Antibody Fv design against RNA pyrophosphohydrolase

The target is RNA pyrophosphohydrolase from the Terrabacteria group: MTVRSSVQALILRERHVLVVVKRDAQGELYVLPGGGQEFGETLEQAVARECREEIGARVRVEGLLTVREFISGHHPTSSEPPGVHVVNHVFACTLLEEPRPGHAGDPDQEGVRWLPLEALPRLRFFPRRLAELLARGLEIPSYLGDVN

The starting Fv, with heavy (HC) and light (LC) chains each numbered sequentially, is: VH: EVQLQESGPSLVKPSQTLSLTCSVTGDSVTSRYWSWIRKFPGNKLEYMGYIYNDGNTSYHPSLKSRISITRDTSKNQYYLQLNSVTTEDTATYYCASLQDGVWGAGTTVTVSS VL: DIVLTQSPATLSVTPGDSVSLSCRASQSVIILLHWYQQKSHESPRLLIKYASDLMSGIPSRFSGSGSGTDFTLSINSVETEDFGMYFCQQFVSPYITFGGGTKLEIK

Here is the predicted structure of the unmutated complex.
Amino acid sequence: MTVRSSVQALILRERHVLVVVKRDAQGELYVLPGGGQEFGETLEQAVARECREEIGARVRVEGLLTVREFISGHHPTSSEPPGVHVVNHVFACTLLEEPRPGHAGDPDQEGVRWLPLEALPRLRFFPRRLAELLARGLEIPSYLGDVN
Amino acid sequence: EVQLQESGPSLVKPSQTLSLTCSVTGDSVTSRYWSWIRKFPGNKLEYMGYIYNDGNTSYHPSLKSRISITRDTSKNQYYLQLNSVTTEDTATYYCASLQDGVWGAGTTVTVSS
Amino acid sequence: DIVLTQSPATLSVTPGDSVSLSCRASQSVIILLHWYQQKSHESPRLLIKYASDLMSGIPSRFSGSGSGTDFTLSINSVETEDFGMYFCQQFVSPYITFGGGTKLEIK
Repeated sequence: MTVRSSVQALILRERHVLVVVKRDAQGELYVLPGGGQEFGETLEQAVARECREEIGARVRVEGLLTVREFISGHHPTSSEPPGVHVVNHVFACTLLEEPRPGHAGDPDQEGVRWLPLEALPRLRFFPRRLAELLARGLEIPSYLGDVN
Repeated sequence: EVQLQESGPSLVKPSQTLSLTCSVTGDSVTSRYWSWIRKFPGNKLEYMGYIYNDGNTSYHPSLKSRISITRDTSKNQYYLQLNSVTTEDTATYYCASLQDGVWGAGTTVTVSS
Repeated sequence: DIVLTQSPATLSVTPGDSVSLSCRASQSVIILLHWYQQKSHESPRLLIKYASDLMSGIPSRFSGSGSGTDFTLSINSVETEDFGMYFCQQFVSPYITFGGGTKLEIK
């Protein structure tokens, strides 16, 4: 079992956030575009690559917004198997071109869509703490902790 | 308790600018999203636009060329301007916080020669 | 724009009847749909948020259900104060839209 580094892109427009639609046993869920950092790339290179792969769009990486961890064994309601530990780096990003709906970047991905920030706590958006912060317009701490 | 009240003219001539004021009490005009909605004869409701907490605006594309929503934080008011009106703009105009489901009483504006 | 189609346009009932009002969206709005009541000479009143979350102070005879494109507002045992217009509203899009309304009137 290893600790993995990952990245996500926070892309905001018109009080909406761009999300990737995934599905588990409980139905649709929504996450920020992103994925694992690969050997030999910086975090900024990883988030730009993941955006090309998952949303089909180039982005400008504006800077690191926050870091959170996910330790699957600490979250009994998560659909992730035990033994997952990710350090996730969330970057503020700006679209340089329109995302491509239905882009097939990840086998678990069912699409890309925009969601209104105010609705995130009522939807299955993860991580939950970021949903609350975005919906309320609160300052995002530089470290969110181990959150699902 | 948040309360909203529209004010402005009840009659506007075609080609003129419709200007309405929404007075907000019980909360700051900078604390929420504030919207303008209108109801046409025949009960059709139309979203017109928002002004956000930070003062930025979002307008329905069909109105974007002739609508302006602004605010005055010292008076705790926000405003609608609709340029180049026609008889098709005759409606009851509401200010609202749709996030909270709070609406003003509405003001009926007739566009007529 | 996301079109919301409400049916029936008019529903005539006797107090004590139970009724269902329909709202159908032209594309999925998930659960981002609200229901309003508007009585004569009043402003709209928010009844239900997020398809099914009953607002504080709204009688329990009101309920909402549905997700995606098909939504229902139900009134169990209509009372005389319930007559008026009912609208659905979506906000999944930054360009908010409303349904055409259902008029609930006394038979």

All structures and binding effects described here are computed, not measured.

The first mutant carries LC I30F, in CDR-L1, where the isoleucine rests against target R113. The substitution is predicted to be strongly deleterious, and the starting design remains the incumbent. No reliable binding pose emerges, which suggests that a rigid phenyl ring is too bulky for this spot.

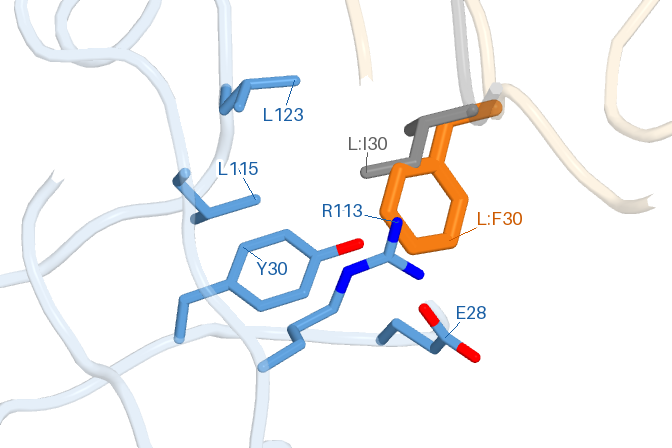
LC I30F near target Y30, R113 and L115, with the old side chain gray, the new one orange and target residues blue. Only one of the repeated predictions is pictured each time, with dashes for its possible hydrogen bonds; some don't hold up in repeat predictions, and the text doesn't count them.

The next mutant combines HC R32K, HC S58N and LC V92H. Neither old HC residue has a stable target contact, while LC V92, in CDR-L3, makes a backbone hydrogen bond to target H16. Computed binding goes up, and this mutant becomes the incumbent. LC H92 keeps the backbone bond and adds a hydrogen bond to target R113, HC N58 grazes target E14, and HC K32 makes no lasting contact. The polar imidazole is a plausible source of the gain, though this mutant cannot separate the three substitutions.

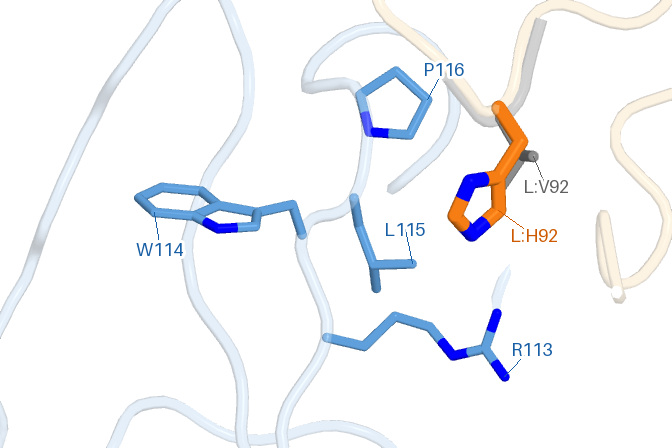
LC V92H beside target R113, W114, L115 and P116.

LC L32F, D53V and Y95E are tested together. LC L32 nestles against target P116, A119 and L123, LC D53 forms a salt bridge with target R122, and LC Y95 hydrogen-bonds to target E14. The combination is computed to be highly unfavorable and is dropped. With no dependable pose, the cause is uncertain: phenylalanine may crowd the nonpolar patch, valine cannot form the salt bridge, and glutamate may repel target E14.

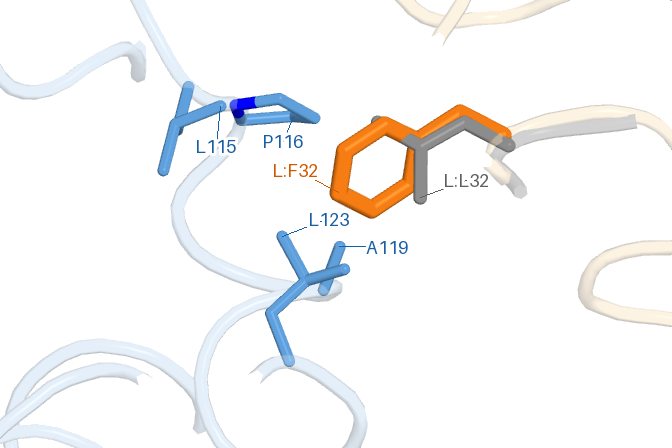
LC L32F with target L115, P116, A119 and L123.

Another mutant pairs HC N58R with LC Y50V and D53E. HC N58 only brushes target E14, whereas in CDR-L2, LC Y50 lies against target A119 and R122 and LC D53 pairs with that arginine. Computed binding falls sharply, so the incumbent stays. The complex cannot be modelled with confidence. Glutamate preserves the negative charge, making the lost tyrosine ring a natural suspect, but the longer acid or the new arginine could also be responsible.

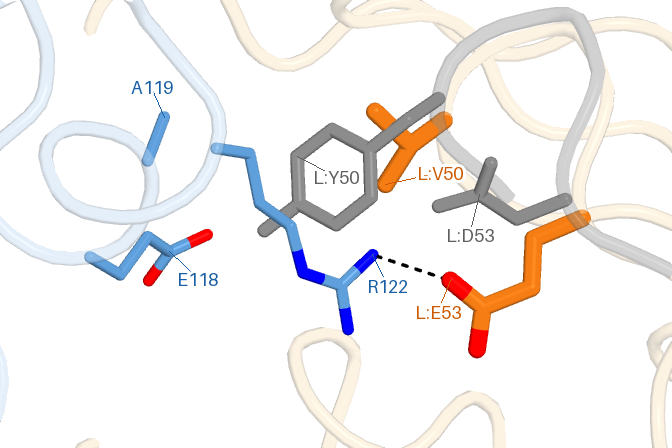
LC Y50V and D53E with target E118, A119 and R122.

LC I30V trims one carbon from the side chain that touches target R113. It is predicted to be neutral and is not adopted. Valine still reaches target R113, and LC H92 now packs against that arginine too. Taken with LC I30F, this suggests that the site accepts a compact branched side chain but has little room for a ring.

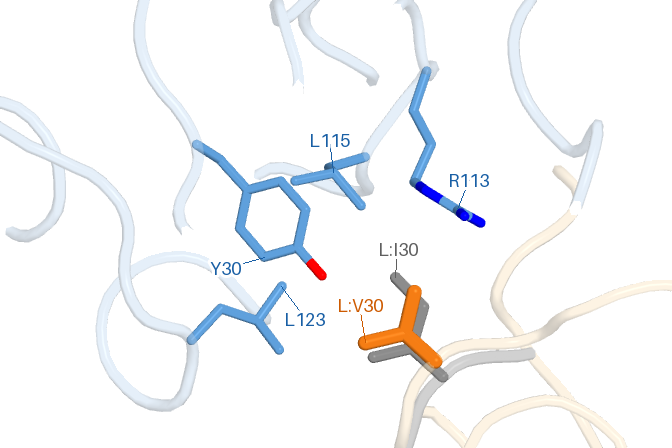
LC I30V with target Y30, R113, L115 and L123.

HC Y33L replaces a CDR-H1 tyrosine that leans on target R15 and E118 and hydrogen-bonds to the latter. The substitution is predicted to be beneficial and joins the incumbent. Leucine makes only a glancing contact with target R15 and loses the hydrogen bond, so the contacts do not explain the gain.

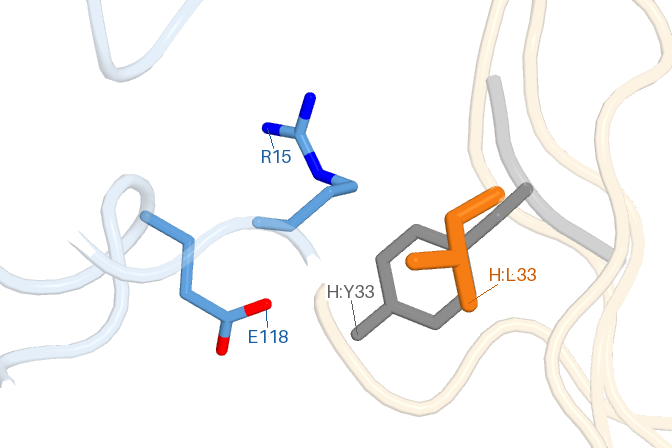
HC Y33L with target R15 and E118.

LC L32F and H92F put phenylalanine at two positions. The leucine covers target P116, A119 and L123, and the histidine bonds to target R113 and, through a backbone interaction, to target H16. This pair is predicted to be severely deleterious and is discarded. No credible pose is found. Both mutants containing LC L32F behave this way, consistent with crowding, but it is never tested alone, and LC F92 also lacks the imidazole's hydrogen-bonding atoms.

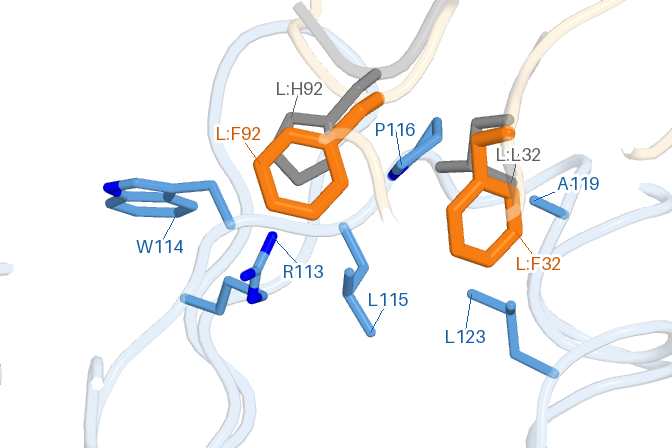
LC H92F and L32F with target R113, P116, A119 and L123.

LC S28G and Y95H alter a CDR-L1 serine that skims target R113 and the CDR-L3 tyrosine bonded to target E14. Together they are computed to be favorable, and both are carried forward. LC G28 and H95 touch those same partners only lightly, while LC I30 gains packing against target Y30. Smaller side chains may let the loops settle closer, although neither substitution can be credited individually.

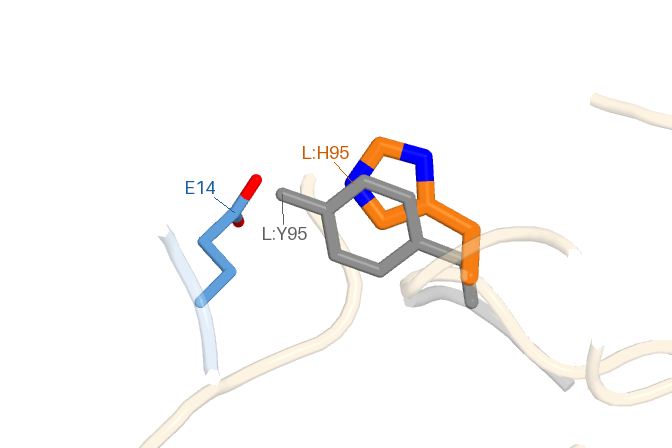
LC Y95H beside target E14.

HC D54N, HC N58D and LC H92L come next. HC D54 has no consistent partner, HC N58 now hydrogen-bonds to target E14, and LC H92 both packs and bonds with target R113. Computed binding goes down, leaving the incumbent in place. HC N54 remains unengaged, while HC D58 sets a negative charge near target E14, probably causing repulsion. LC L92 retains only the backbone bond to target H16, and LC I30 loses target Y30. Either the charge or the missing histidine could account for the decline.

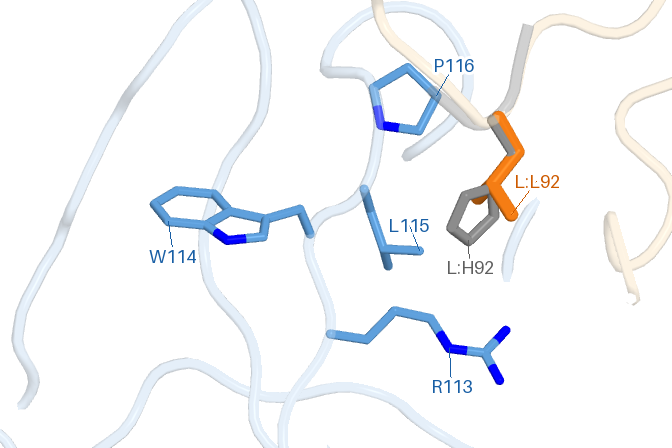
LC H92L with target R113, W114, L115 and P116.

LC Y50K and F91L exchange two aromatics: the tyrosine on target A119 and R122, and the phenylalanine on target P116, E118 and A119. The predicted effect is strongly deleterious, and neither is kept. The mutant has no well-defined pose. Losing two broad packing surfaces is a likely reason, and lysine may also be repelled by target R122.

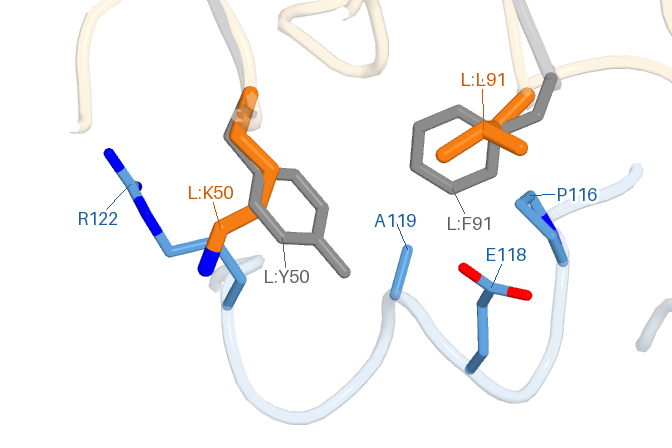
LC Y50K and F91L with target P116, E118, A119 and R122.

LC H92V alone restores the starting residue in place of the histidine that engages target R113 and H16. The reversion is computed to be unfavorable, so histidine stays. As with leucine, the backbone bond to target H16 survives, but the contacts with target R113 vanish, along with the packing of LC I30 on target Y30. This isolates a contribution from the histidine, probably because its ring can both lie against the arginine and hydrogen-bond to it.

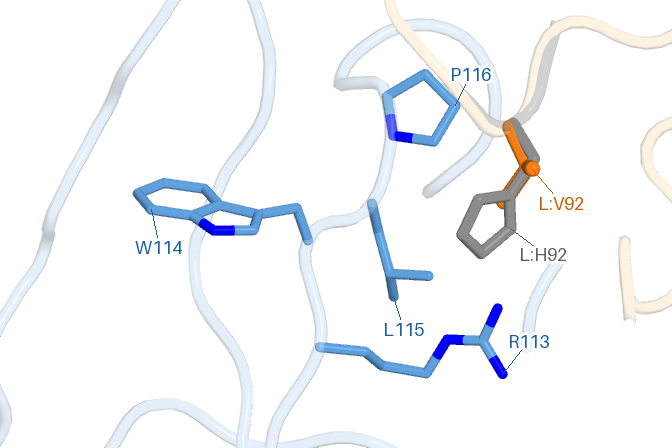
LC H92V with target R113, W114, L115 and P116.

HC Y52H is combined with LC Y50D and P94L. HC Y52, in CDR-H2, packs and hydrogen-bonds with target R15, LC Y50 covers target A119 and R122, and LC P94 sits against target E14 and H16. Computed binding drops steeply, and the incumbent holds. No trustworthy pose remains, and with three contact residues changed, the loss cannot be assigned to any one.

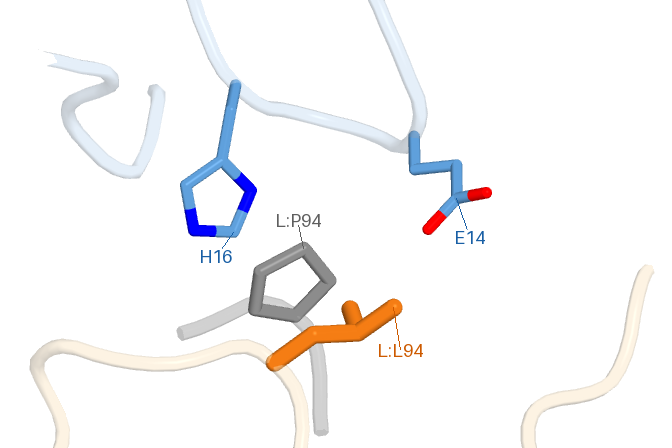
LC P94L with target E14 and H16.

LC Y50R changes only the tyrosine lying on target A119 and R122. It is predicted to be highly deleterious and is rejected. The Fv adopts a different pose, in which the arginine has no stable partner. Repulsion from target R122 may contribute, but mutants with valine, lysine or aspartate here also fare badly, albeit alongside other substitutions. The shared explanation is probably loss of the aromatic ring.

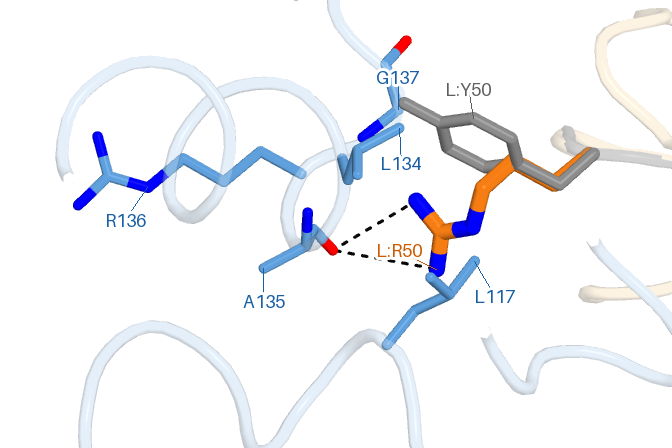
LC Y50R with target L117, L134, A135, R136 and G137.

HC Y52I and LC S93G replace the tyrosine bonded to target R15 and a serine that lightly touches target H16. Computed binding goes down, and the incumbent is retained. LC G93 still brushes target H16, but HC I52 scarcely reaches target R15. The HC N58 bond and LC P94 packing with target E14 disappear, as does the LC I30 contact with target Y30. The tyrosine may anchor this side of the interface, though added flexibility from glycine could also matter.

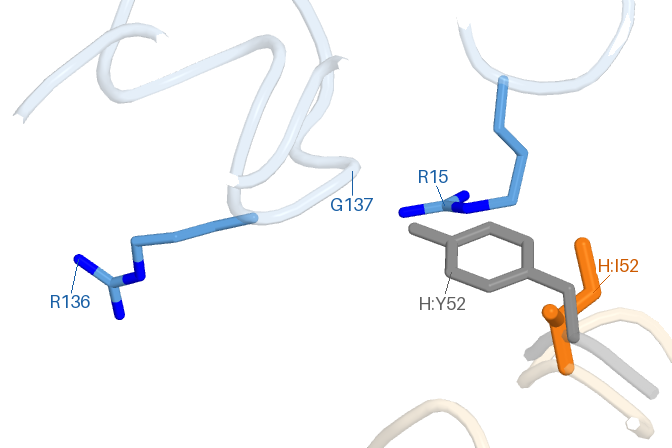
HC Y52I with target R15, R136 and G137.

The best design overall carries HC R32K, Y33L and S58N with LC S28G, V92H and Y95H. Its interface is modelled with confidence, and its predicted binding is far better than that of the start: VH: EVQLQESGPSLVKPSQTLSLTCSVTGDSVTSKLWSWIRKFPGNKLEYMGYIYNDGNTNYHPSLKSRISITRDTSKNQYYLQLNSVTTEDTATYYCASLQDGVWGAGTTVTVSS VL: DIVLTQSPATLSVTPGDSVSLSCRASQGVIILLHWYQQKSHESPRLLIKYASDLMSGIPSRFSGSGSGTDFTLSINSVETEDFGMYFCQQFHSPHITFGGGTKLEIK

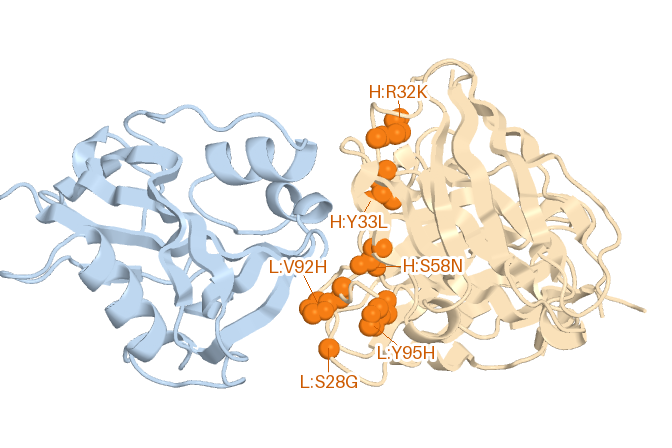
The whole final complex, with the target pale blue, the binder pale orange and side chains that differ from the start as orange spheres.

The predictions favor a snug, largely nonpolar surface over target P116, A119 and L123, supplied by LC I31, L32, Y50 and F91, with LC D53 pairing with target R122. Target R113 is best met by histidine at LC 92 and isoleucine or valine at LC 30. Target R15 sits against HC Y50 and Y52, target E118 takes a hydrogen bond from HC Q99, and target E14 suits the neutral HC N58, with LC P94 packing alongside. Leucine is preferred over tyrosine at HC 33. The predictions argue against phenylalanine at LC 30, aliphatic residues at LC 92 and losing the ring at LC 50. On the weaker evidence of combined substitutions, they also disfavor enlarging LC L32, replacing LC F91 or HC Y52, and placing acids near target E14.